# Edits to a minibinder against a Ruminococcus SMI1/KNR4 family protein

The target was an SMI1/KNR4 family protein from Ruminococcus.

Target sequence: MKGWIQNMDLYDSGQKLTKDIIKRFENILGLSFPDDYKEFMMKNNGGTPEEDLAYGFIDVVTNKTNDSDLRELFVFYEDEENDNFDDIMRIYKSMVNEKLIPPFFFPIGDDSGGDPLCMNLSQEEYGSIWFCDHELENSETGYLAASKIANSFTEFLNLLYEMTFDGDEDD

Starting binder sequence: MPLTPEEEVEELWDLARGNPLELFIFVVQLKSEQKELEERGEADYTDEDLERIEELARERREENRRER

Here is the predicted structure of the unmutated complex.
């Protein structure tokens, strides 16, 4: 069940990405994406996992173990006038403009409750993956409270596990 | 002529097309826009209305979370 990095099946992925296309987005944003994320996105430009996937972390607010799900990995669209609500560029720009995240937090996806899953692109924590709580602020920064999940995108994918639901679907 | 908080959240949820992060962002954007309008005497919603919109949107996102 662990080790979804090479075998994650996604649906509703976006257009094919090339290194040149990703470089243009990096230039627009003034950001540099880790190689493992870029390689993944060239194979799968975002999308929704076919499995119900979850991950755990130590919640920065409670200092206790918490977990959440992976609803979607957001998508790069070259057409700036697209109307897709999984457009990673629009989500990022909106969140930075509303001062929900710092400019070095890149929202790569979310959970089913609307909590952003962000990649930290700062030099200090480069490539690390963070759960952002959409309801709680960090009192020192005013940004959403963020809890570290993993040190890299690859590690994050390897932490994923399939959820078991109450009320098994076969009754 | 403004929508009720309930109608506003339903419209925002329809616009979000089931994306809970977009619903959250839309509500944050609505609040920012209403603050600017209030400074010009043009706001459609009171603070109480905006609190109700936030509560309803939170409930919608929590329902979505429970649906896996």
């Amino acid at each position: 069940m662990k080790g979804w990095i090479q075998n994650m099946d996604l649906y509703d992925s976006g257009q094919k990405l090339t290194k040149d296309i990703i470089k243009r987005f990096e230039n627009i944003l003034g950001l540099s994406f880790p190689d493992d994320y870029k390689e993944f996105m060239m194979k799968n430009n975002g999308g929704t996992p076919e499995e119900d996937l979850a991950y755990g972390f130590i919640d920065v607010v409670t200092n206790k173990t918490n977990d959440s799900d992976l609803r979607e990995l957001f998508v790069f669209y070259e057409d700036e006038e697209n109307d897709n609500f999984d457009d990673i560029m629009r989500i990022y720009k909106s969140m930075v403009n509303e001062k929900l995240i710092p400019p070095f937090f890149f929202p790569i996806g979310d959970d089913s409750g609307g909590d952003p899953l962000c990649m930290n692109l700062s030099q200090e924590e480069y490539g690390s993956i963070w759960f952002c709580d959409h309801e709680l602020e960090n009192s020192e920064t005013g940004y959403l409270a963020a809890s570290k999940i993993a040190n890299s995108f690859t590690e994050f994918l390897n932490l994923l596990y399939e959820m078991t639901f109450d009320g098994d679907e076969d009754d | 002529m403004p929508l009720t908080p309930e109608e506003e959240v339903e419209e925002l949820w329809d616009l979000a097309r089931g994306n809970p992060l977009e619903l959250f962002i839309f509500v944050v954007q609505l609040k920012s826009e209403q603050k600017e309008l209030e400074e010009r005497g043009e706001a459609d919603y009171t603070d109480e209305d905006l609190e109700r919109i936030e509560e309803l949107a939170r409930e919608r996102r929590e329902e979505n979370r429970r649906e896996r």

Every structure and outcome below reflects a computed prediction of the interface, not a laboratory measurement.

## Design 1: V9I+P20G

The predicted affinity of V9I+P20G was about the same as that of its parent, the starting binder, which was retained. Binder position 9 made no stable target contact with either side chain. P20, on helix 2, had rested against target R71, S112, G113 and G114, whereas glycine only grazed G114. New salt bridges from binder R61 and R66 to target E135 and D52, respectively, may have compensated.

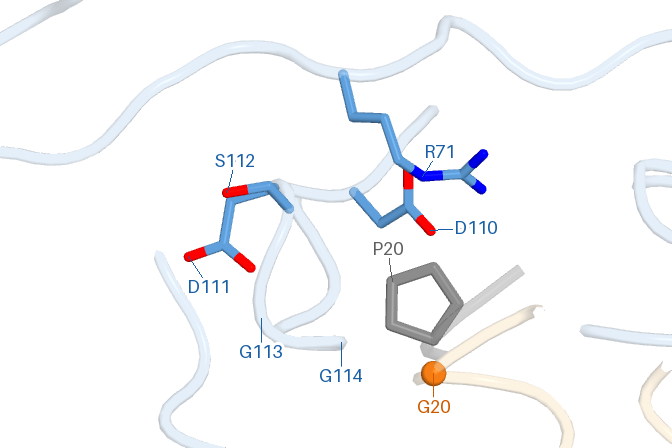
P20G near target R71 and D110–G114, with the old side chain gray, the new residue orange and target residues blue. These views use one predicted model apiece and draw its polar contacts as dashes; the text follows the consensus of the predictions, so the two can differ.

## Design 2: V28M

The computed change in binding for V28M was negligible, and the parent stood. Valine on helix 2 had contacted target E98, and the longer methionine also reached L100. Binder P20 meanwhile lost contact with target R71 and S112, possibly offsetting the added hydrophobic packing.

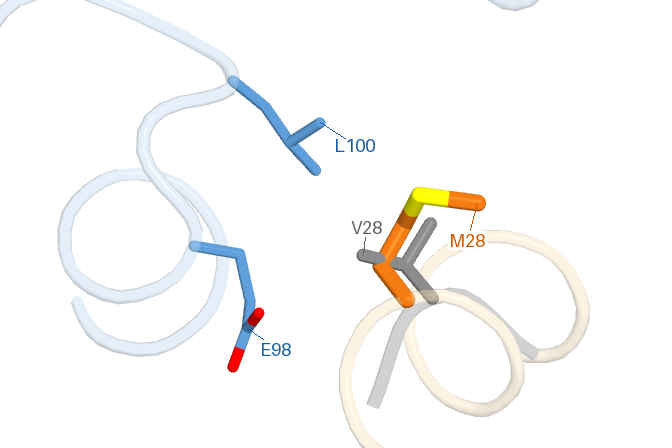
V28M beside target E98 and L100.

## Design 3: F24Y

F24Y in the binder was predicted to leave binding much as it was, and was not adopted. The ring, on helix 2, stayed against target L100 and H134, gaining a hydrogen bond to the H134 backbone but losing L144. The site appeared to accept a hydroxyl without rewarding it.

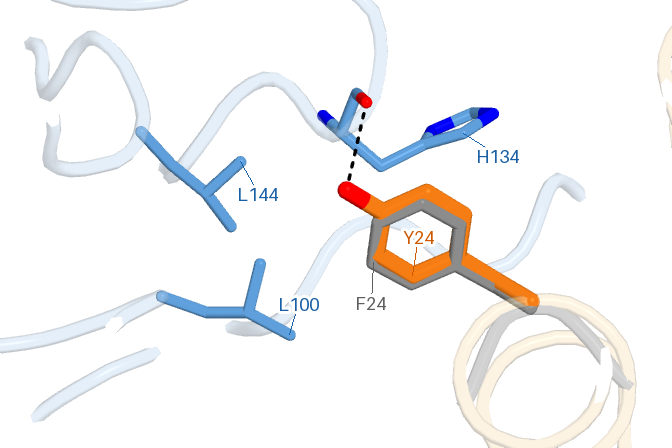
F24Y among target L100, H134 and L144.

## Design 4: Q29E+R66P

The expected effect of Q29E+R66P was stronger binding, and this design became the parent. On helix 2, E29 preserved the hydrogen bond to target S94, although it put a negative charge beside target E98. In the binder's tail, R66 had lacked a stable partner, while proline lay against target D69, M163 and F165. Binder R68 also gained a salt bridge to target D67. Neither edit could be credited separately.

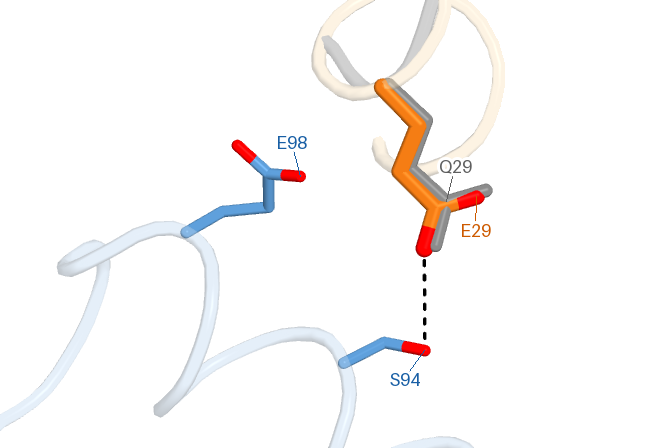
Q29E beside target S94 and E98.

## Design 5: P20G+E22L

Against this target, P20G+E22L was modelled as a far worse binder than the parent and was discarded. G20 only brushed target G113 and G114, while L22, also on helix 2, contacted target F85 as glutamate had. The binder shifted, and its N19 lost hydrogen bonds to target R71 and the F85 backbone while gaining one to D110. Either edit could have contributed.

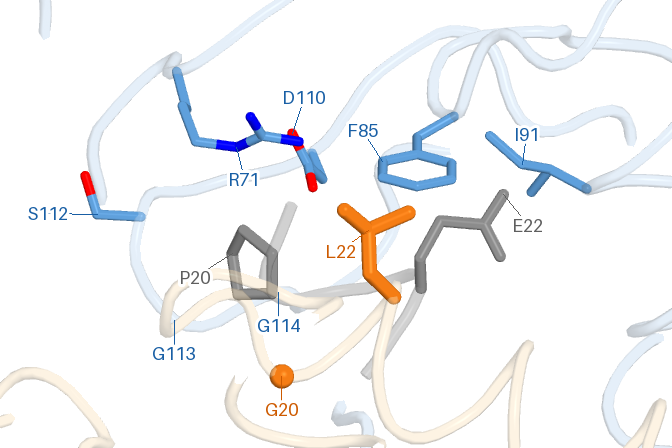
P20G+E22L with target R71, F85, I91, D110 and S112–G114.

## Design 6: E22A+E67R

In short, E22A+E67R gave better predicted binding, and both edits were carried forward. A22 still met target F85, and binder position 67 remained in marginal contact with target F165. Binder L15 now reached F85 too, and binder R17 hydrogen-bonded to the target D83 backbone. Removing two carboxylates and adding a positive charge plausibly suited this acidic surface, though the individual contributions were unresolved.

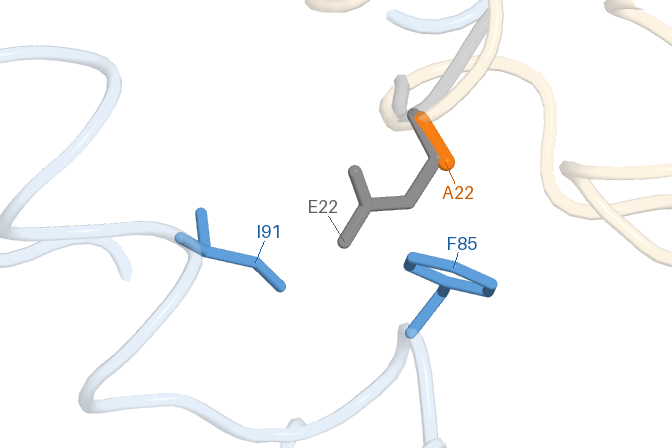
E22A near target F85 and I91.

## Design 7: P20G

Compared with the new parent, P20G alone had a far lower predicted affinity and was rejected. Contact with target R71 and S112–G114 shrank to a slight touch on G114, and binder N19 lost its hydrogen bond to the target F85 backbone. Proline probably supplied both a close fit and rigidity at the start of helix 2, a loss that design 1 may have masked with other contacts.

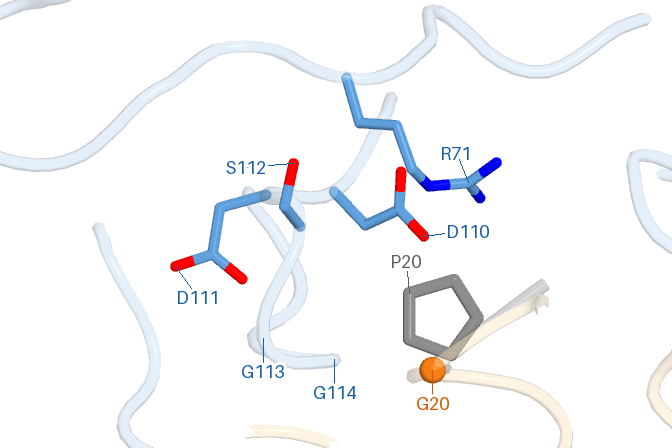
P20G beside target R71 and D110–G114.

## Design 8: R58Y

The computed change for R58Y was a large decrease in binding, so the parent was kept. Tyrosine on helix 3 still touched target E135 but could not reproduce arginine's salt bridge, suggesting that charge mattered more than bulk. Farther away, binder N19 and P20 lost their packing against target R71.

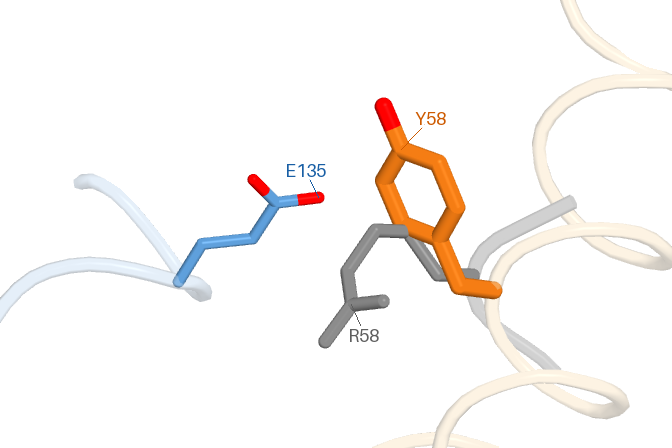
R58Y beside target E135.

## Design 9: F24S+R65Q

F24S+R65Q in the binder was predicted to weaken binding greatly and was set aside. The small serine made none of the ring's contacts with target L100 and H134. Just beyond helix 3, neutral Q65 stayed against target G113 but gave up arginine's salt bridges to D111 and D115. Because hydrophobic and ionic contacts vanished together, the loss could not be apportioned.

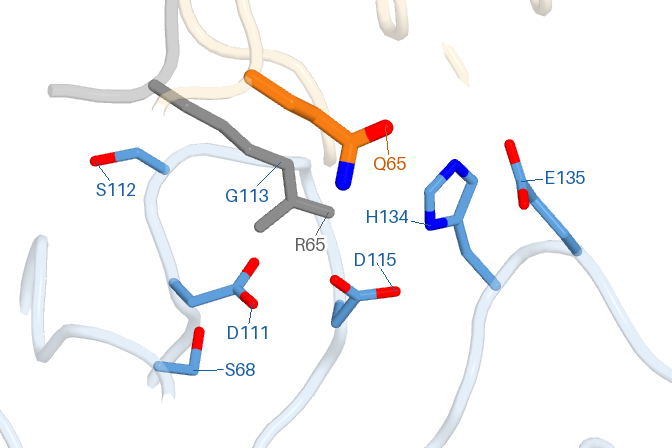
R65Q with nearby target residues, including D111, G113 and D115.

## Design 10: R67I

The expected effect of R67I was weaker binding, and arginine was retained. Isoleucine settled against target S68 and M163, whereas arginine had only skimmed F165. However, binder R68 lost its salt bridge to target D67, and binder N64 its hydrogen bond to the target S112 backbone. The new packing may have drawn the tail away from more useful polar contacts.

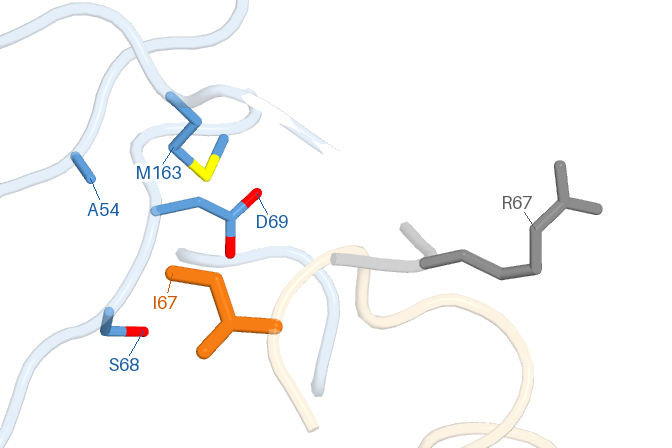
R67I near target A54, S68, D69 and M163, with the old binder superimposed on the new pose.

## Design 11: R17K+F24Y

R17K+F24Y was modelled as about as good a binder as the parent, which stayed in place. In the loop before helix 2, R17 had formed a salt bridge and a backbone hydrogen bond with target D83, which lysine scarcely reached. Y24 kept the ring's contacts with target L100 and H134 and again bonded to the H134 backbone. The two effects may have been small or may have cancelled.

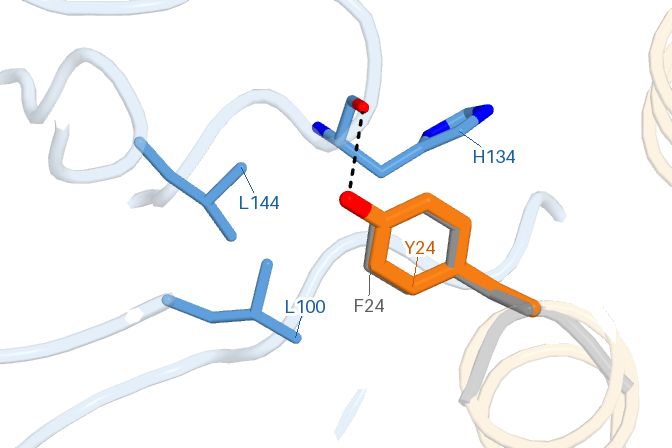
F24Y with target L100, H134 and L144.

## Design 12: R61A

In brief, R61A gave worse predicted binding and was not kept. From helix 3, arginine had touched target G113 and hydrogen-bonded to H134, and alanine reached neither. Binder N64 also lost its bond to the target S112 backbone, so the long side chain may have helped seat this end of the helix.

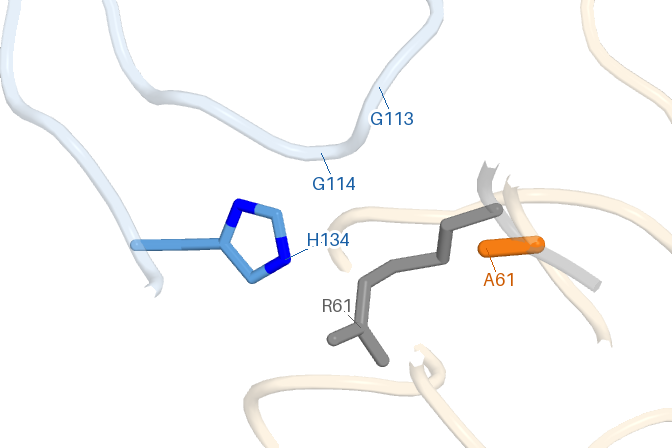
R61A near target G113, G114 and H134.

## Design 13: P20G+R67Q

The predicted affinity of P20G+R67Q was far below that of the parent, which was retained. Q67, like arginine, hardly met target F165. G20 again gave up proline's fit against target R71 and S112–G114, and binder N19 lost its bond to the target F85 backbone. Design 7 suggested that P20G sufficed for such a loss, leaving the effect of R67Q unknown.

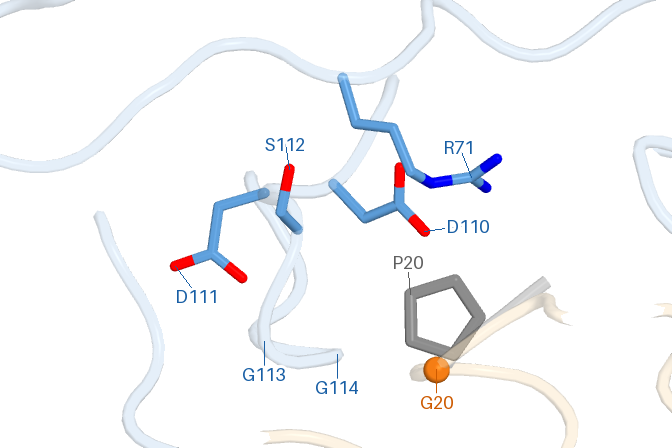
P20G with target R71 and D110–G114.

## Design 14: N64E+R68D

The computed change for N64E+R68D was a large drop in binding, and neither edit was adopted. Binder N64 had hydrogen-bonded to the target S112 backbone, while the terminal R68 had paired with target D67 and touched M163. Neither replacement found a stable partner, and binder R65 lost its salt bridge to target D111. Repulsion from the acidic target was a plausible cause, although the edits were not separated.

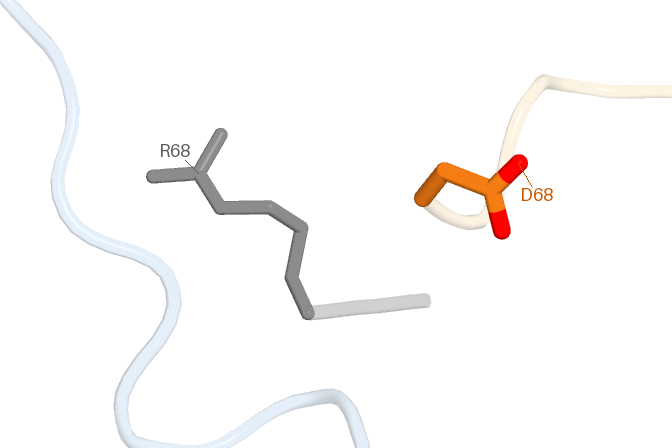
R68D, with the old binder superimposed on the new pose and no target residue near enough to draw.

## Design 15: N64Y

N64Y in the binder was predicted to weaken binding sharply, leaving the parent unchanged. Tyrosine at the end of helix 3 lost the bond to the target S112 backbone and made no lasting contact in its place. Binder R68 also disengaged from target D67 and M163. Since glutamate had likewise missed S112, asparagine's short amide seemed well matched to that backbone.

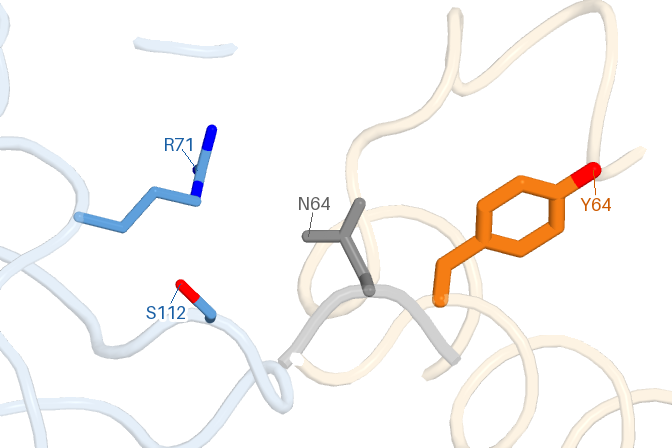
N64Y near target R71 and S112.

## Design 16: F24N

The expected effect of F24N was much weaker binding, so phenylalanine stayed. Asparagine touched target H134 and gained a hydrogen bond to the G114 backbone, but no longer reached L100. Together with the tolerance of tyrosine and the loss in the serine-containing design, this suggested that a small polar group could not replace the ring's broad nonpolar surface.

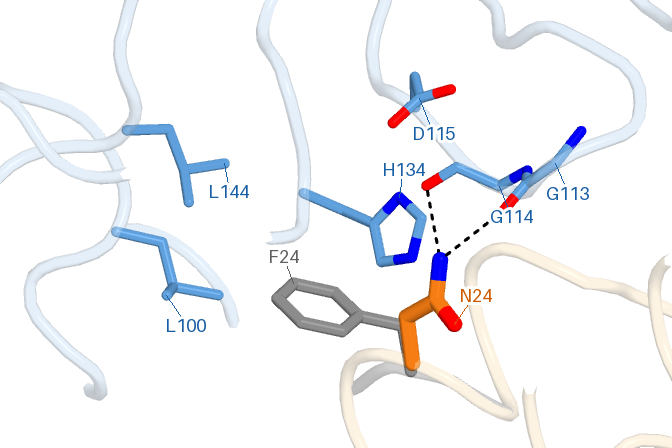
F24N among target L100, G113–D115, H134 and L144.

## Design 17: P66R

Against this target, P66R was modelled as a better binder than the parent and replaced it. Proline had lain against target D69, M163 and F165. The restored arginine instead formed salt bridges with target D52 and D69 and a backbone hydrogen bond with S112. R66 had lacked stable contacts in the starting binder, so the intervening edits may have helped it reach this acidic patch. The reversal also hinted, without isolating it, that Q29E had supplied the gain in design 4.

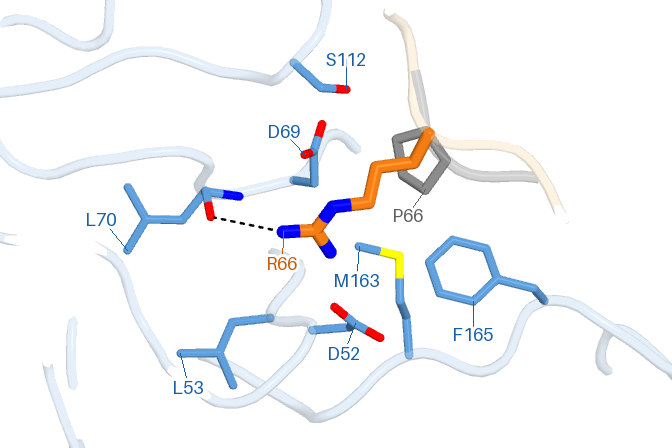
P66R with nearby target residues, including D52, D69, S112, M163 and F165.

## The combined edits: E22A+Q29E+E67R

Design 17 was the best overall, with far better predicted binding than the start and a confidently modelled interface. With position 66 restored, it carried only E22A+Q29E+E67R.

Final binder sequence: MPLTPEEEVEELWDLARGNPLALFIFVVELKSEQKELEERGEADYTDEDLERIEELARERREENRRRR

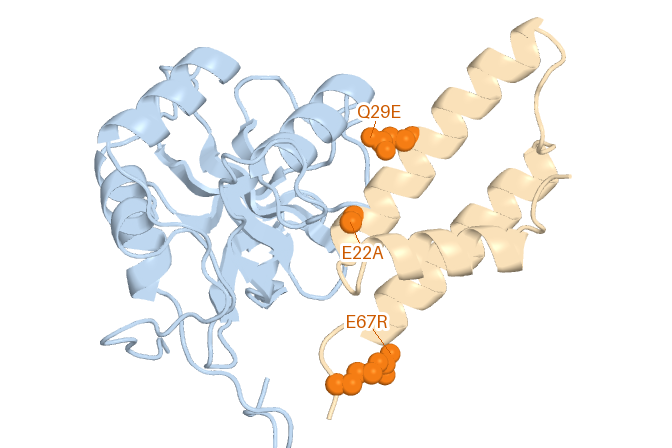
The final complex, with the target pale blue, the binder pale orange and side chains that differ from the start as orange spheres.

## What the target asked of a binder

On binder helix 2, the predictions favored proline at 20 against target R71 and S112–G114, and an aromatic ring at 24 against target L100 and H134. Position 28 accepted valine or methionine. Binder A22 and E29, facing target F85 and S94 respectively, were supported only as members of paired edits. Binder N19, L21, I25, F26 and S32 also lined the interface but were never varied.

Along helix 3 and the tail, the predictions favored arginines at binder positions 58 (target E135), 61 (target H134) and 66 (target D52 and D69), and probably at 65 (target D111 and D115). They also preferred arginine to isoleucine at binder position 67, and asparagine at 64 for its bond to the target S112 backbone.

They generally disfavored glycine at binder position 20, small polar residues at 24 and the acidic pair at 64 and 68. An extra hydrogen bond or hydrophobic contact brought no predicted benefit when it came at the cost of the aromatic packing or the tail's polar contacts.